# Side-chain replacements in a minibinder against endoribonuclease L-PSP

The target was endoribonuclease L-PSP from Nitrobacteraceae.

Target sequence: MSSQSAAAAGFSNAVEVRGPQRTLYIAGQVASFDDGRIPGNIEAQCHLIWDKIEKLLQDATMTLSDVVKTTVFLTSADDVDAFRRVRAQRLGDVKPASTLVVVSALVRPEFRVEIEAIASKAE

Starting binder sequence: RREDDMLLDIIENKDREKLLRKARKVIRKFEDKGYTVDIIEKKSPGKDGEIVYFILIYGYRER

In silico complex, binder last:
Amino acid sequence: MSSQSAAAAGFSNAVEVRGPQRTLYIAGQVASFDDGRIPGNIEAQCHLIWDKIEKLLQDATMTLSDVVKTTVFLTSADDVDAFRRVRAQRLGDVKPASTLVVVSALVRPEFRVEIEAIASKAE
Amino acid sequence: RREDDMLLDIIENKDREKLLRKARKVIRKFEDKGYTVDIIEKKSPGKDGEIVYFILIYGYRER
Repeated sequence: MSSQSAAAAGFSNAVEVRGPQRTLYIAGQVASFDDGRIPGNIEAQCHLIWDKIEKLLQDATMTLSDVVKTTVFLTSADDVDAFRRVRAQRLGDVKPASTLVVVSALVRPEFRVEIEAIASKAE
Repeated sequence: RREDDMLLDIIENKDREKLLRKARKVIRKFEDKGYTVDIIEKKSPGKDGEIVYFILIYGYRER
């Protein structure tokens, strides 16, 4: 996929960081609230996950603009367009390097999406 | 007034009026616990072209 095609799809083919960095490794986030409730709608699940990622970034004095890599796990190819719509809303011009795969299952059948991320910010 | 608003709940329905009625109940529940509550309404296309409405319910509490 060309760099122009990747940017139109909301990610970068490569992201380079140079110099001293603070790096935050964000474990895969799933769409459960602390009390165990899981939204049924895929876009709602994506929004919850991005909110969880934003809170982890805020705890590290970072923002979504510091995200350089994501790995996205979906359980259905039918959900790719919904995931991309929410990503565009949440990330705007931020275009991390990204892997998106469709897997047979996540740890609970109600989870339709999982996103892990890596953020990096210059010192 | 804080940057630390929490996403407290997400609720959804195909019928927007039913969704709003449920939202009022959820908002009251969290206000009774001391939160200041804000909501963001969104809609999503469904599989058969239907509209699914959902509400992100955020809250802030100083204690």

Every structure and binding verdict here came from computation, not from experiment.

## 1. P45R and F54K

Together, P45R and F54K appeared detrimental to predicted binding. In the starting binder, Pro45 on strand 2 rested against target Arg85, while Phe54 on strand 3 covered the target's helical residues Glu43, Ala44 and His47.

The candidate could not be placed reliably on the target, so there were no new contacts to inspect. Arginine may have been repelled by target Arg85, and lysine may have been a poor substitute for a nonpolar ring, but the two effects could not be separated. The starting design remained the running best.

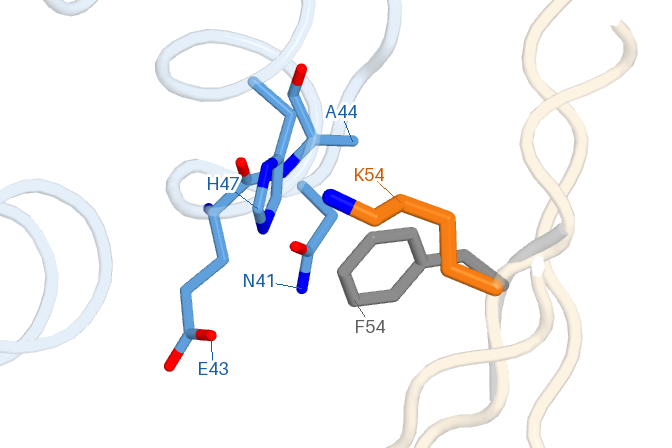
F54K is overlaid on the earlier pose, with the old side chain in gray, the new one in orange, and target Asn41, Glu43, Ala44 and His47 in blue. Each close-up shows one of several predicted models, with close polar atoms joined by dashes; some don't hold up in repeat predictions, and the text doesn't count them.

## 2. E3P and K42Y

For E3P with K42Y, predicted binding to the target was higher. In a binder loop, Glu3 had only grazed target Gln58, whereas Pro3 made a backbone hydrogen bond to target Lys55. On strand 2, binder Lys42 had touched target His47 and hydrogen-bonded to Gln89; the tyrosine lay against both of these and target Arg90.

Binder Lys43 also gained a backbone hydrogen bond to target Gln89, although binder Glu12, Ser44 and Phe54 each gave up some contact. A broad aromatic ring plausibly suited the flat side-chain groups around position 42, but this candidate alone could not apportion the credit. Both replacements were carried forward.

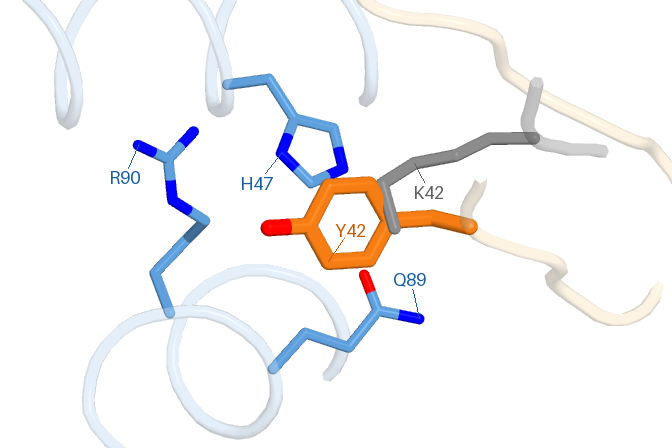
K42Y is shown with target His47, Gln89 and Arg90.

## 3. D5H and L7I

D5H and L7I rendered the binder far less potent in predicted binding. In the running best, loop residue Asp5 made a backbone hydrogen bond to target Lys55, and Leu7 on strand 1 nestled against target Phe33, Leu48 and Asp51.

No trustworthy arrangement emerged for the candidate. Isoleucine branches closer to the backbone than leucine and may have fitted that patch badly, though the histidine could also have been responsible. Neither replacement was kept.

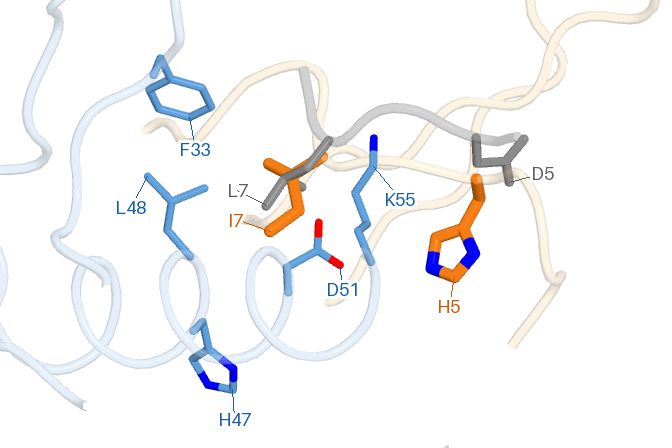
L7I and D5H are shown with target Phe33, His47, Leu48, Asp51 and Lys55.

## 4. F54L

The next candidate carried F54L, and it was predicted to bind about as tightly as the running best. Binder Phe54 had leaned on target Asn41 and Glu43, while the leucine sat against target Glu43 and Ala44.

Binder Glu12 gained a hydrogen bond to target Asn41, whereas binder Pro3, Lys43 and Ser44 lost theirs to the target. The even result suggested that a sizeable aliphatic side chain could stand in for the ring. The running best kept Phe54.

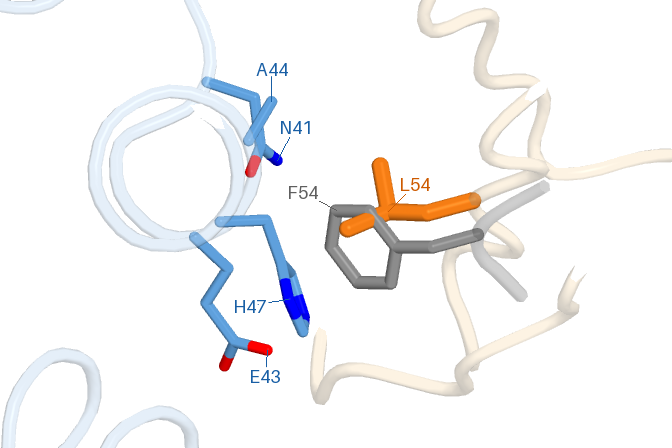
F54L is shown with target Asn41, Glu43, Ala44 and His47.

## 5. L7F and L56M

Swapped into the running best, L7F and L56M severely impaired modelled binding. Binder Leu7 had occupied the patch formed by target Phe33, Leu48 and Asp51, and binder Leu56 on strand 3 had rested on target His47.

The candidate's placement was too uncertain to read. Phenylalanine may have crowded the patch, or the more flexible methionine may have supported the histidine less well. Neither was tested alone, and both were dropped.

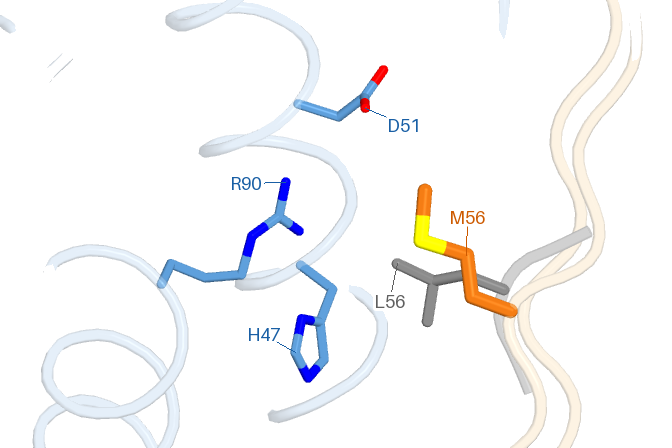
L56M is overlaid on the earlier pose beside target His47, Asp51 and Arg90.

## 6. L8Q

With L8Q in place, binding was expected to decrease sharply relative to the running best. Binder Leu8 on strand 1 had made a backbone hydrogen bond to target Arg37, and the candidate had no dependable bound position.

Glutamine has the same backbone groups, so that contact did not explain the loss. The leucine side chain may have helped hold the strand in position. Leu8 stayed in the binder.

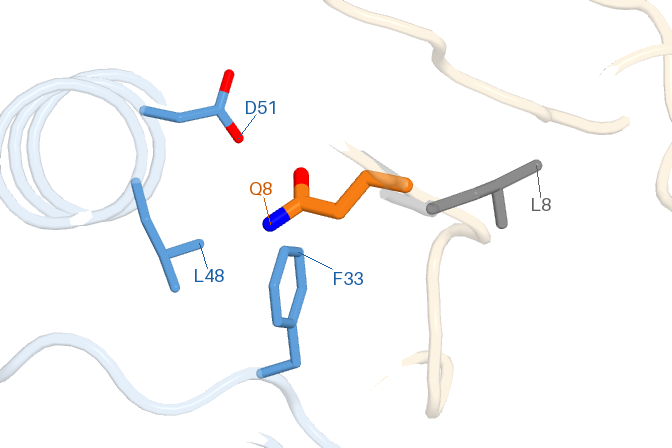
L8Q is overlaid on the earlier pose with target Phe33, Leu48 and Asp51.

## 7. S44D

S44D appeared inconsequential for predicted binding. On strand 2, binder Ser44 had hydrogen-bonded to target Glu43. The aspartate instead lay against target Arg85 and formed a salt bridge with it, but also brought its negative charge close to that of Glu43. Binder Tyr42 gained a hydrogen bond to target Arg90.

Attraction and repulsion probably offset each other, which is a common hazard when adding charge beside a mixed-charge surface. The replacement was not adopted.

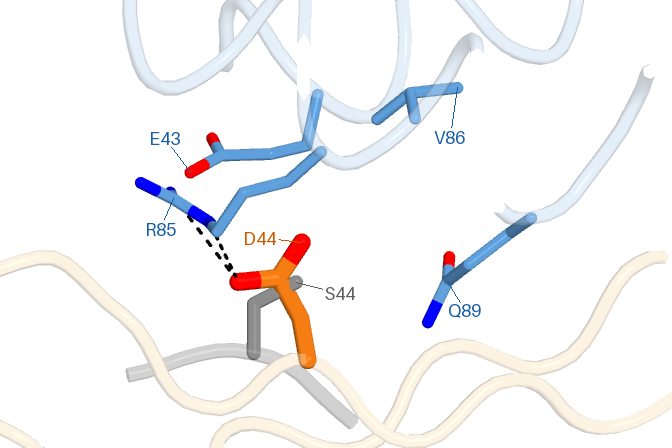
S44D is shown with target Glu43, Arg85, Val86 and Gln89.

## 8. Y42E

For Y42E, computed binding was much lower. Binder Tyr42 had spanned target His47, Gln89 and Arg90, whereas the glutamate only brushed Gln89. The backbone hydrogen bonds from binder Leu8 to target Arg37 and from binder Lys43 to target Gln89 disappeared, and binder Ser44 switched its hydrogen bond from target Glu43 to Asn41.

An acid might look attractive near an arginine, yet no salt bridge formed. Losing the ring's broad surface was the likely problem, and the tyrosine was retained.

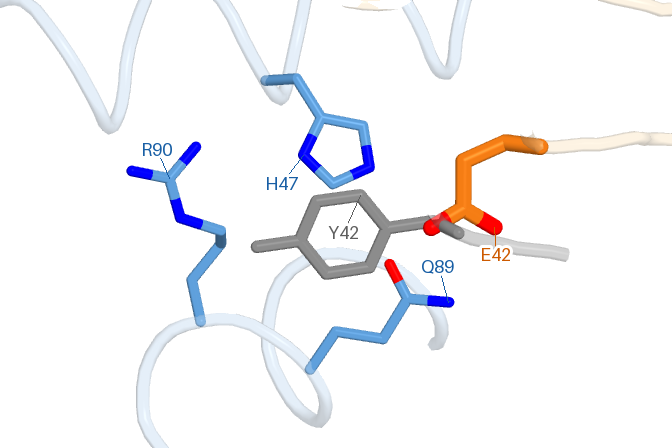
Y42E is shown with target His47, Gln89 and Arg90.

## 9. Y42Q

Y42Q rendered the binder less potent at binding the target, according to the prediction. The glutamine hydrogen-bonded to target Gln89 but did not reproduce the tyrosine's contact with target His47 and Arg90.

Binder Ser44 and Phe54 picked up some packing, while binder Pro3, Leu8 and Lys43 lost their backbone hydrogen bonds to the target. A neutral polar contact seemed to compensate only partly for the ring, and the running best was unchanged.

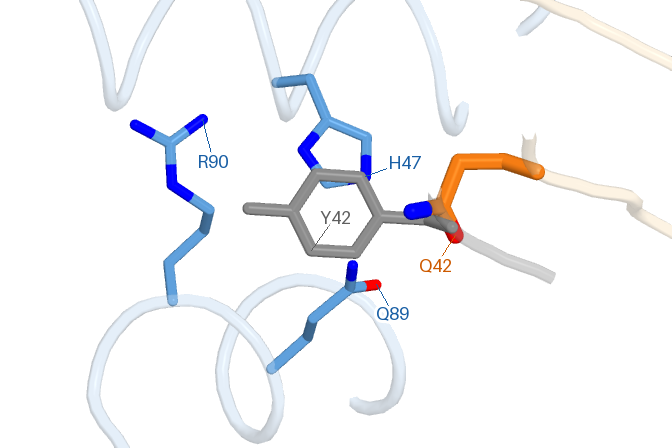
Y42Q is shown with target His47, Gln89 and Arg90.

## 10. F54S

The replacement under evaluation was F54S, and the result was a far looser predicted binder than the running best. Binder Phe54 had lain against target Asn41 and Glu43; with serine there, no reliable complex was obtained.

Since leucine had been tolerated, the likely cause was the loss of nonpolar bulk rather than of aromaticity. The candidate was set aside.

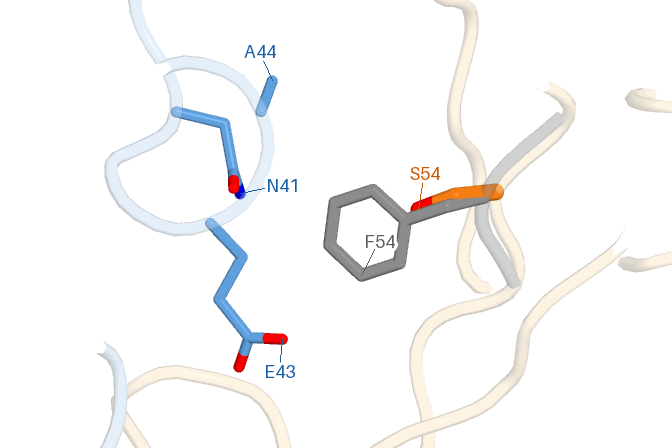
F54S is overlaid on the earlier pose beside target Asn41, Glu43 and Ala44.

## 11. D5N

Introduced into the running best, D5N did not appreciably alter predicted binding. Binder Asn5 made the same backbone hydrogen bond to target Lys55 as Asp5 had.

The negative charge therefore seemed dispensable despite the nearby lysine, as would fit a contact made through the main chain. The binder kept Asp5.

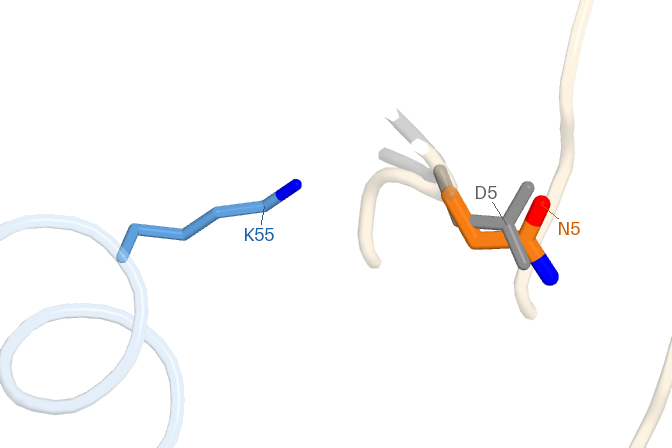
D5N is shown with target Lys55.

## 12. L7Q

Once L7Q was made, binding was expected to fall far below that of the running best. Binder Leu7 had sat against target Phe33, Leu48 and Asp51, and the glutamine version could not be positioned with any certainty.

This candidate isolated position 7. A polar amide was probably costly to bury against the target's phenylalanine and leucine, whose side chains could not replace its hydrogen bonds to water. The replacement was discarded.

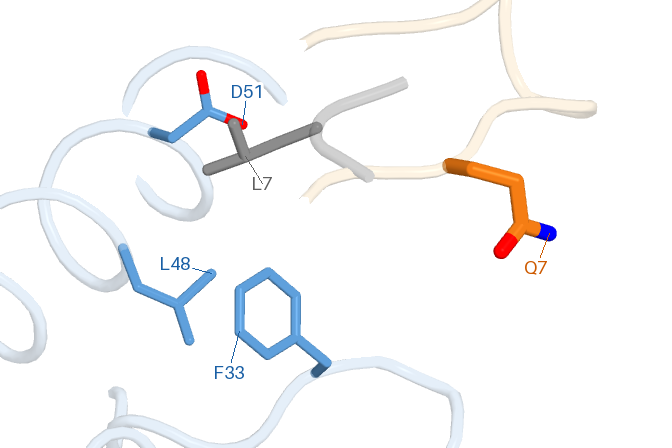
L7Q is overlaid on the earlier pose beside target Phe33, Leu48 and Asp51.

## 13. Y42N

Y42N appeared detrimental to modelled binding. Where binder Tyr42 had reached target His47, Gln89 and Arg90, the short asparagine made no consistent contact. Binder Pro3, Leu8 and Lys43 lost their backbone hydrogen bonds to the target, although binder Glu12 gained bonds to the backbone of target Gly40 and Asn41.

Along with glutamate and glutamine, this pointed to a preference for a large ring at position 42. The contacts did not clearly explain why asparagine fared less badly than glutamate. Tyrosine stayed.

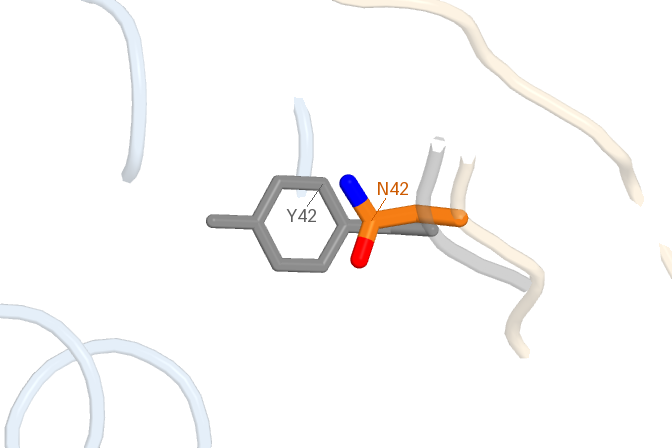
Y42N is shown with the old binder laid onto the new pose and no target residue close enough to draw.

## 14. E12L

For E12L, predicted binding was higher. Binder Glu12 on strand 1 had rested against target Asn41, and Leu12 did the same, so the contacts alone did not account for the gain.

One possibility was that leucine covered the same spot without the cost of stripping water from a charged group. E12L was carried forward into the running best.

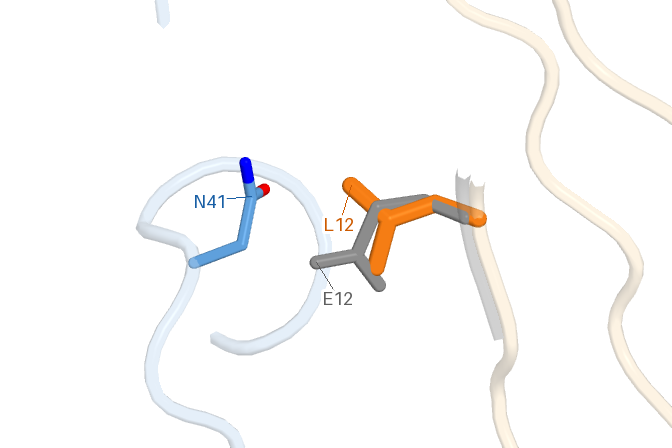
E12L is shown with target Asn41.

## 15. G46Q

G46Q rendered the binder more potent in predicted binding. Binder Gly46 on strand 2 had made no lasting contact, whereas the glutamine hydrogen-bonded to target Glu43.

Its neighbours changed too. Binder Ser44 gained a hydrogen bond to target Arg85, and binder Lys47 in the adjoining loop settled against target Asp81 in a salt bridge, while binder Pro45 lost its contact with Arg85. The benefit may have come both from the new side chain and from restricting a flexible glycine backbone. G46Q joined the running best.

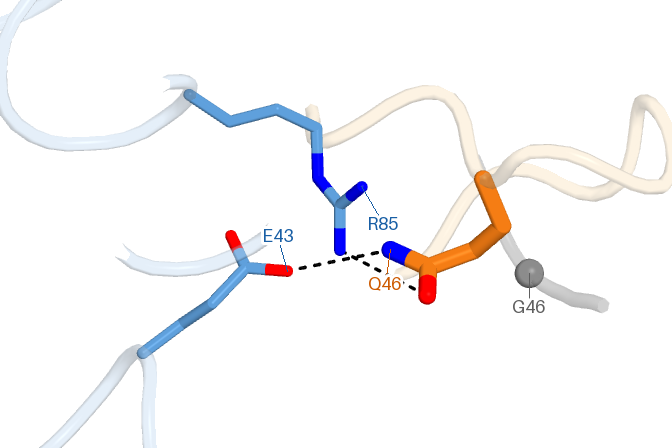
G46Q is shown with target Glu43 and Arg85.

## 16. F54Q

This candidate carried F54Q, and it was predicted to bind much more loosely than the running best. Binder Phe54 had by now covered target Asn41, Glu43 and Ala44, and the glutamine exchanged that packing for a hydrogen bond to Glu43. Binder Gln46 lost its own bond to that glutamate, while binder Pro45 gained a backbone hydrogen bond to target Arg85.

The two glutamines may have competed for one partner. More broadly, the result fitted a need for nonpolar bulk at position 54, and phenylalanine was kept.

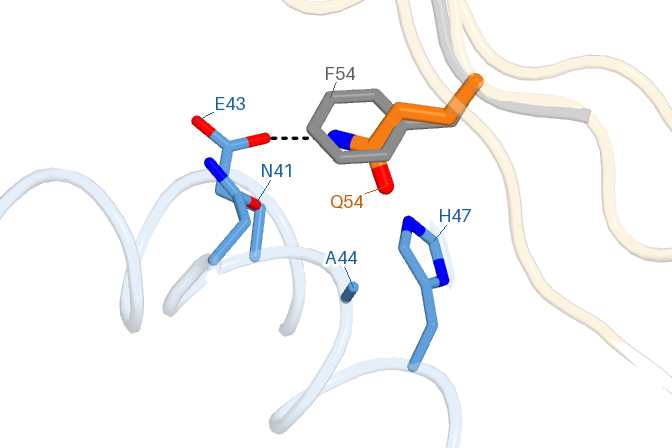
F54Q is shown with target Asn41, Glu43, Ala44 and His47.

## 17. L8M

Swapped into the running best, L8M greatly impaired computed binding. Binder Met8 touched target Asp51 instead of making Leu8's backbone hydrogen bond to target Arg37. Next door, binder Leu7 lost its hold on target Phe33, Leu48 and Asp51.

This suggested that strand 1 had shifted out of place. Since both glutamine and methionine fared badly, leucine's shape seemed to matter beyond its hydrophobicity. The replacement was dropped.

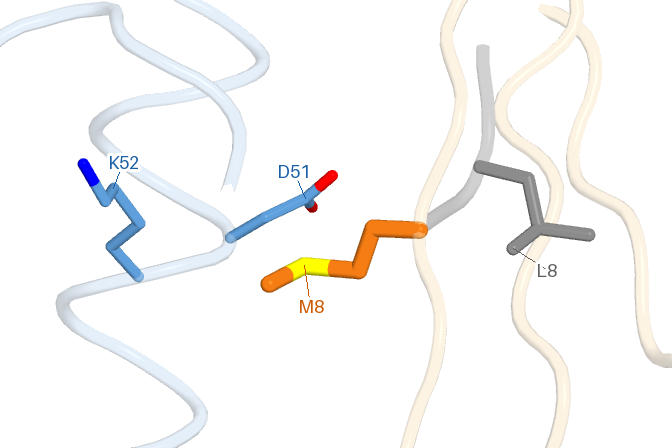
L8M is shown with target Asp51 and Lys52.

## 18. V26L

With V26L in place, binding was expected to stay level with the running best. Position 26 lay in the binder's helix, and neither valine nor leucine made sustained contact with the target.

A conservative replacement away from the interface presumably left the binding face undisturbed. It was not carried forward.

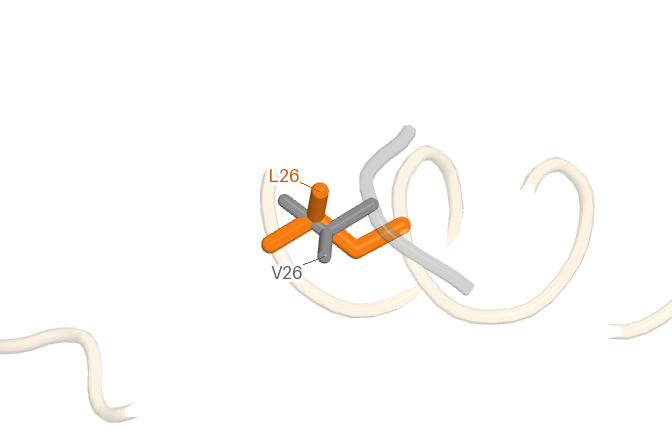
V26L is shown with no target residue close enough to draw.

## The overall best and what the predictions favored

The best design was candidate 15, which combined E3P, E12L, K42Y and G46Q. Its predicted binding was far better than that of the start, and its interface was modelled with confidence.

Final binder sequence: RRPDDMLLDIILNKDREKLLRKARKVIRKFEDKGYTVDIIEYKSPQKDGEIVYFILIYGYRER

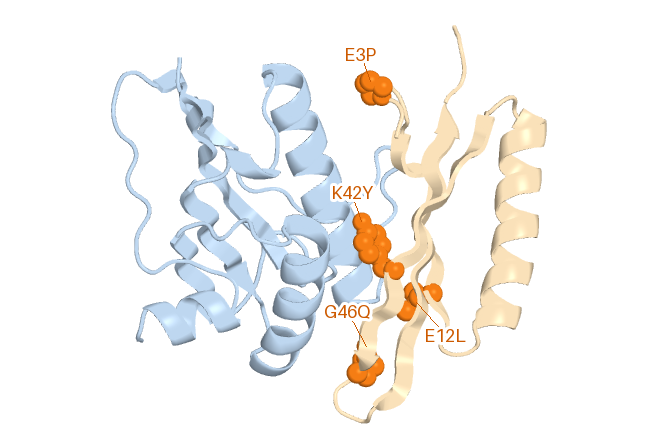
The whole final complex is shown with the target in pale blue, the binder in pale orange and the side chains that differ from the start as orange spheres.

On binder strand 1, the predictions favored mostly nonpolar side chains: Leu7 against target Phe33 and Leu48, Leu8 at the backbone bond to target Arg37, and leucine over glutamate at position 12. On the other strands, they favored tyrosine at position 42, across target His47, Gln89 and Arg90, and a bulky nonpolar residue at 54, either phenylalanine or leucine.

Polar contacts suited the region around target Glu43, Asp81 and Arg85, which was engaged by binder Ser44, Gln46 and Lys47. Binder Asp9 paired with target Arg37, binder Ile10 shared the nonpolar patch, binder Leu56 lay on target His47, and binder Tyr58 bonded to target Asp51, but none of these four was varied alone.

The predictions argued against polar replacements at binder positions 7, 8 and 54, against smaller polar side chains at 42, and against assuming that methionine could substitute for Leu8. They rewarded a new hydrogen bond when the main packing stayed intact, but not when it came at the expense of the ring at 42 or 54.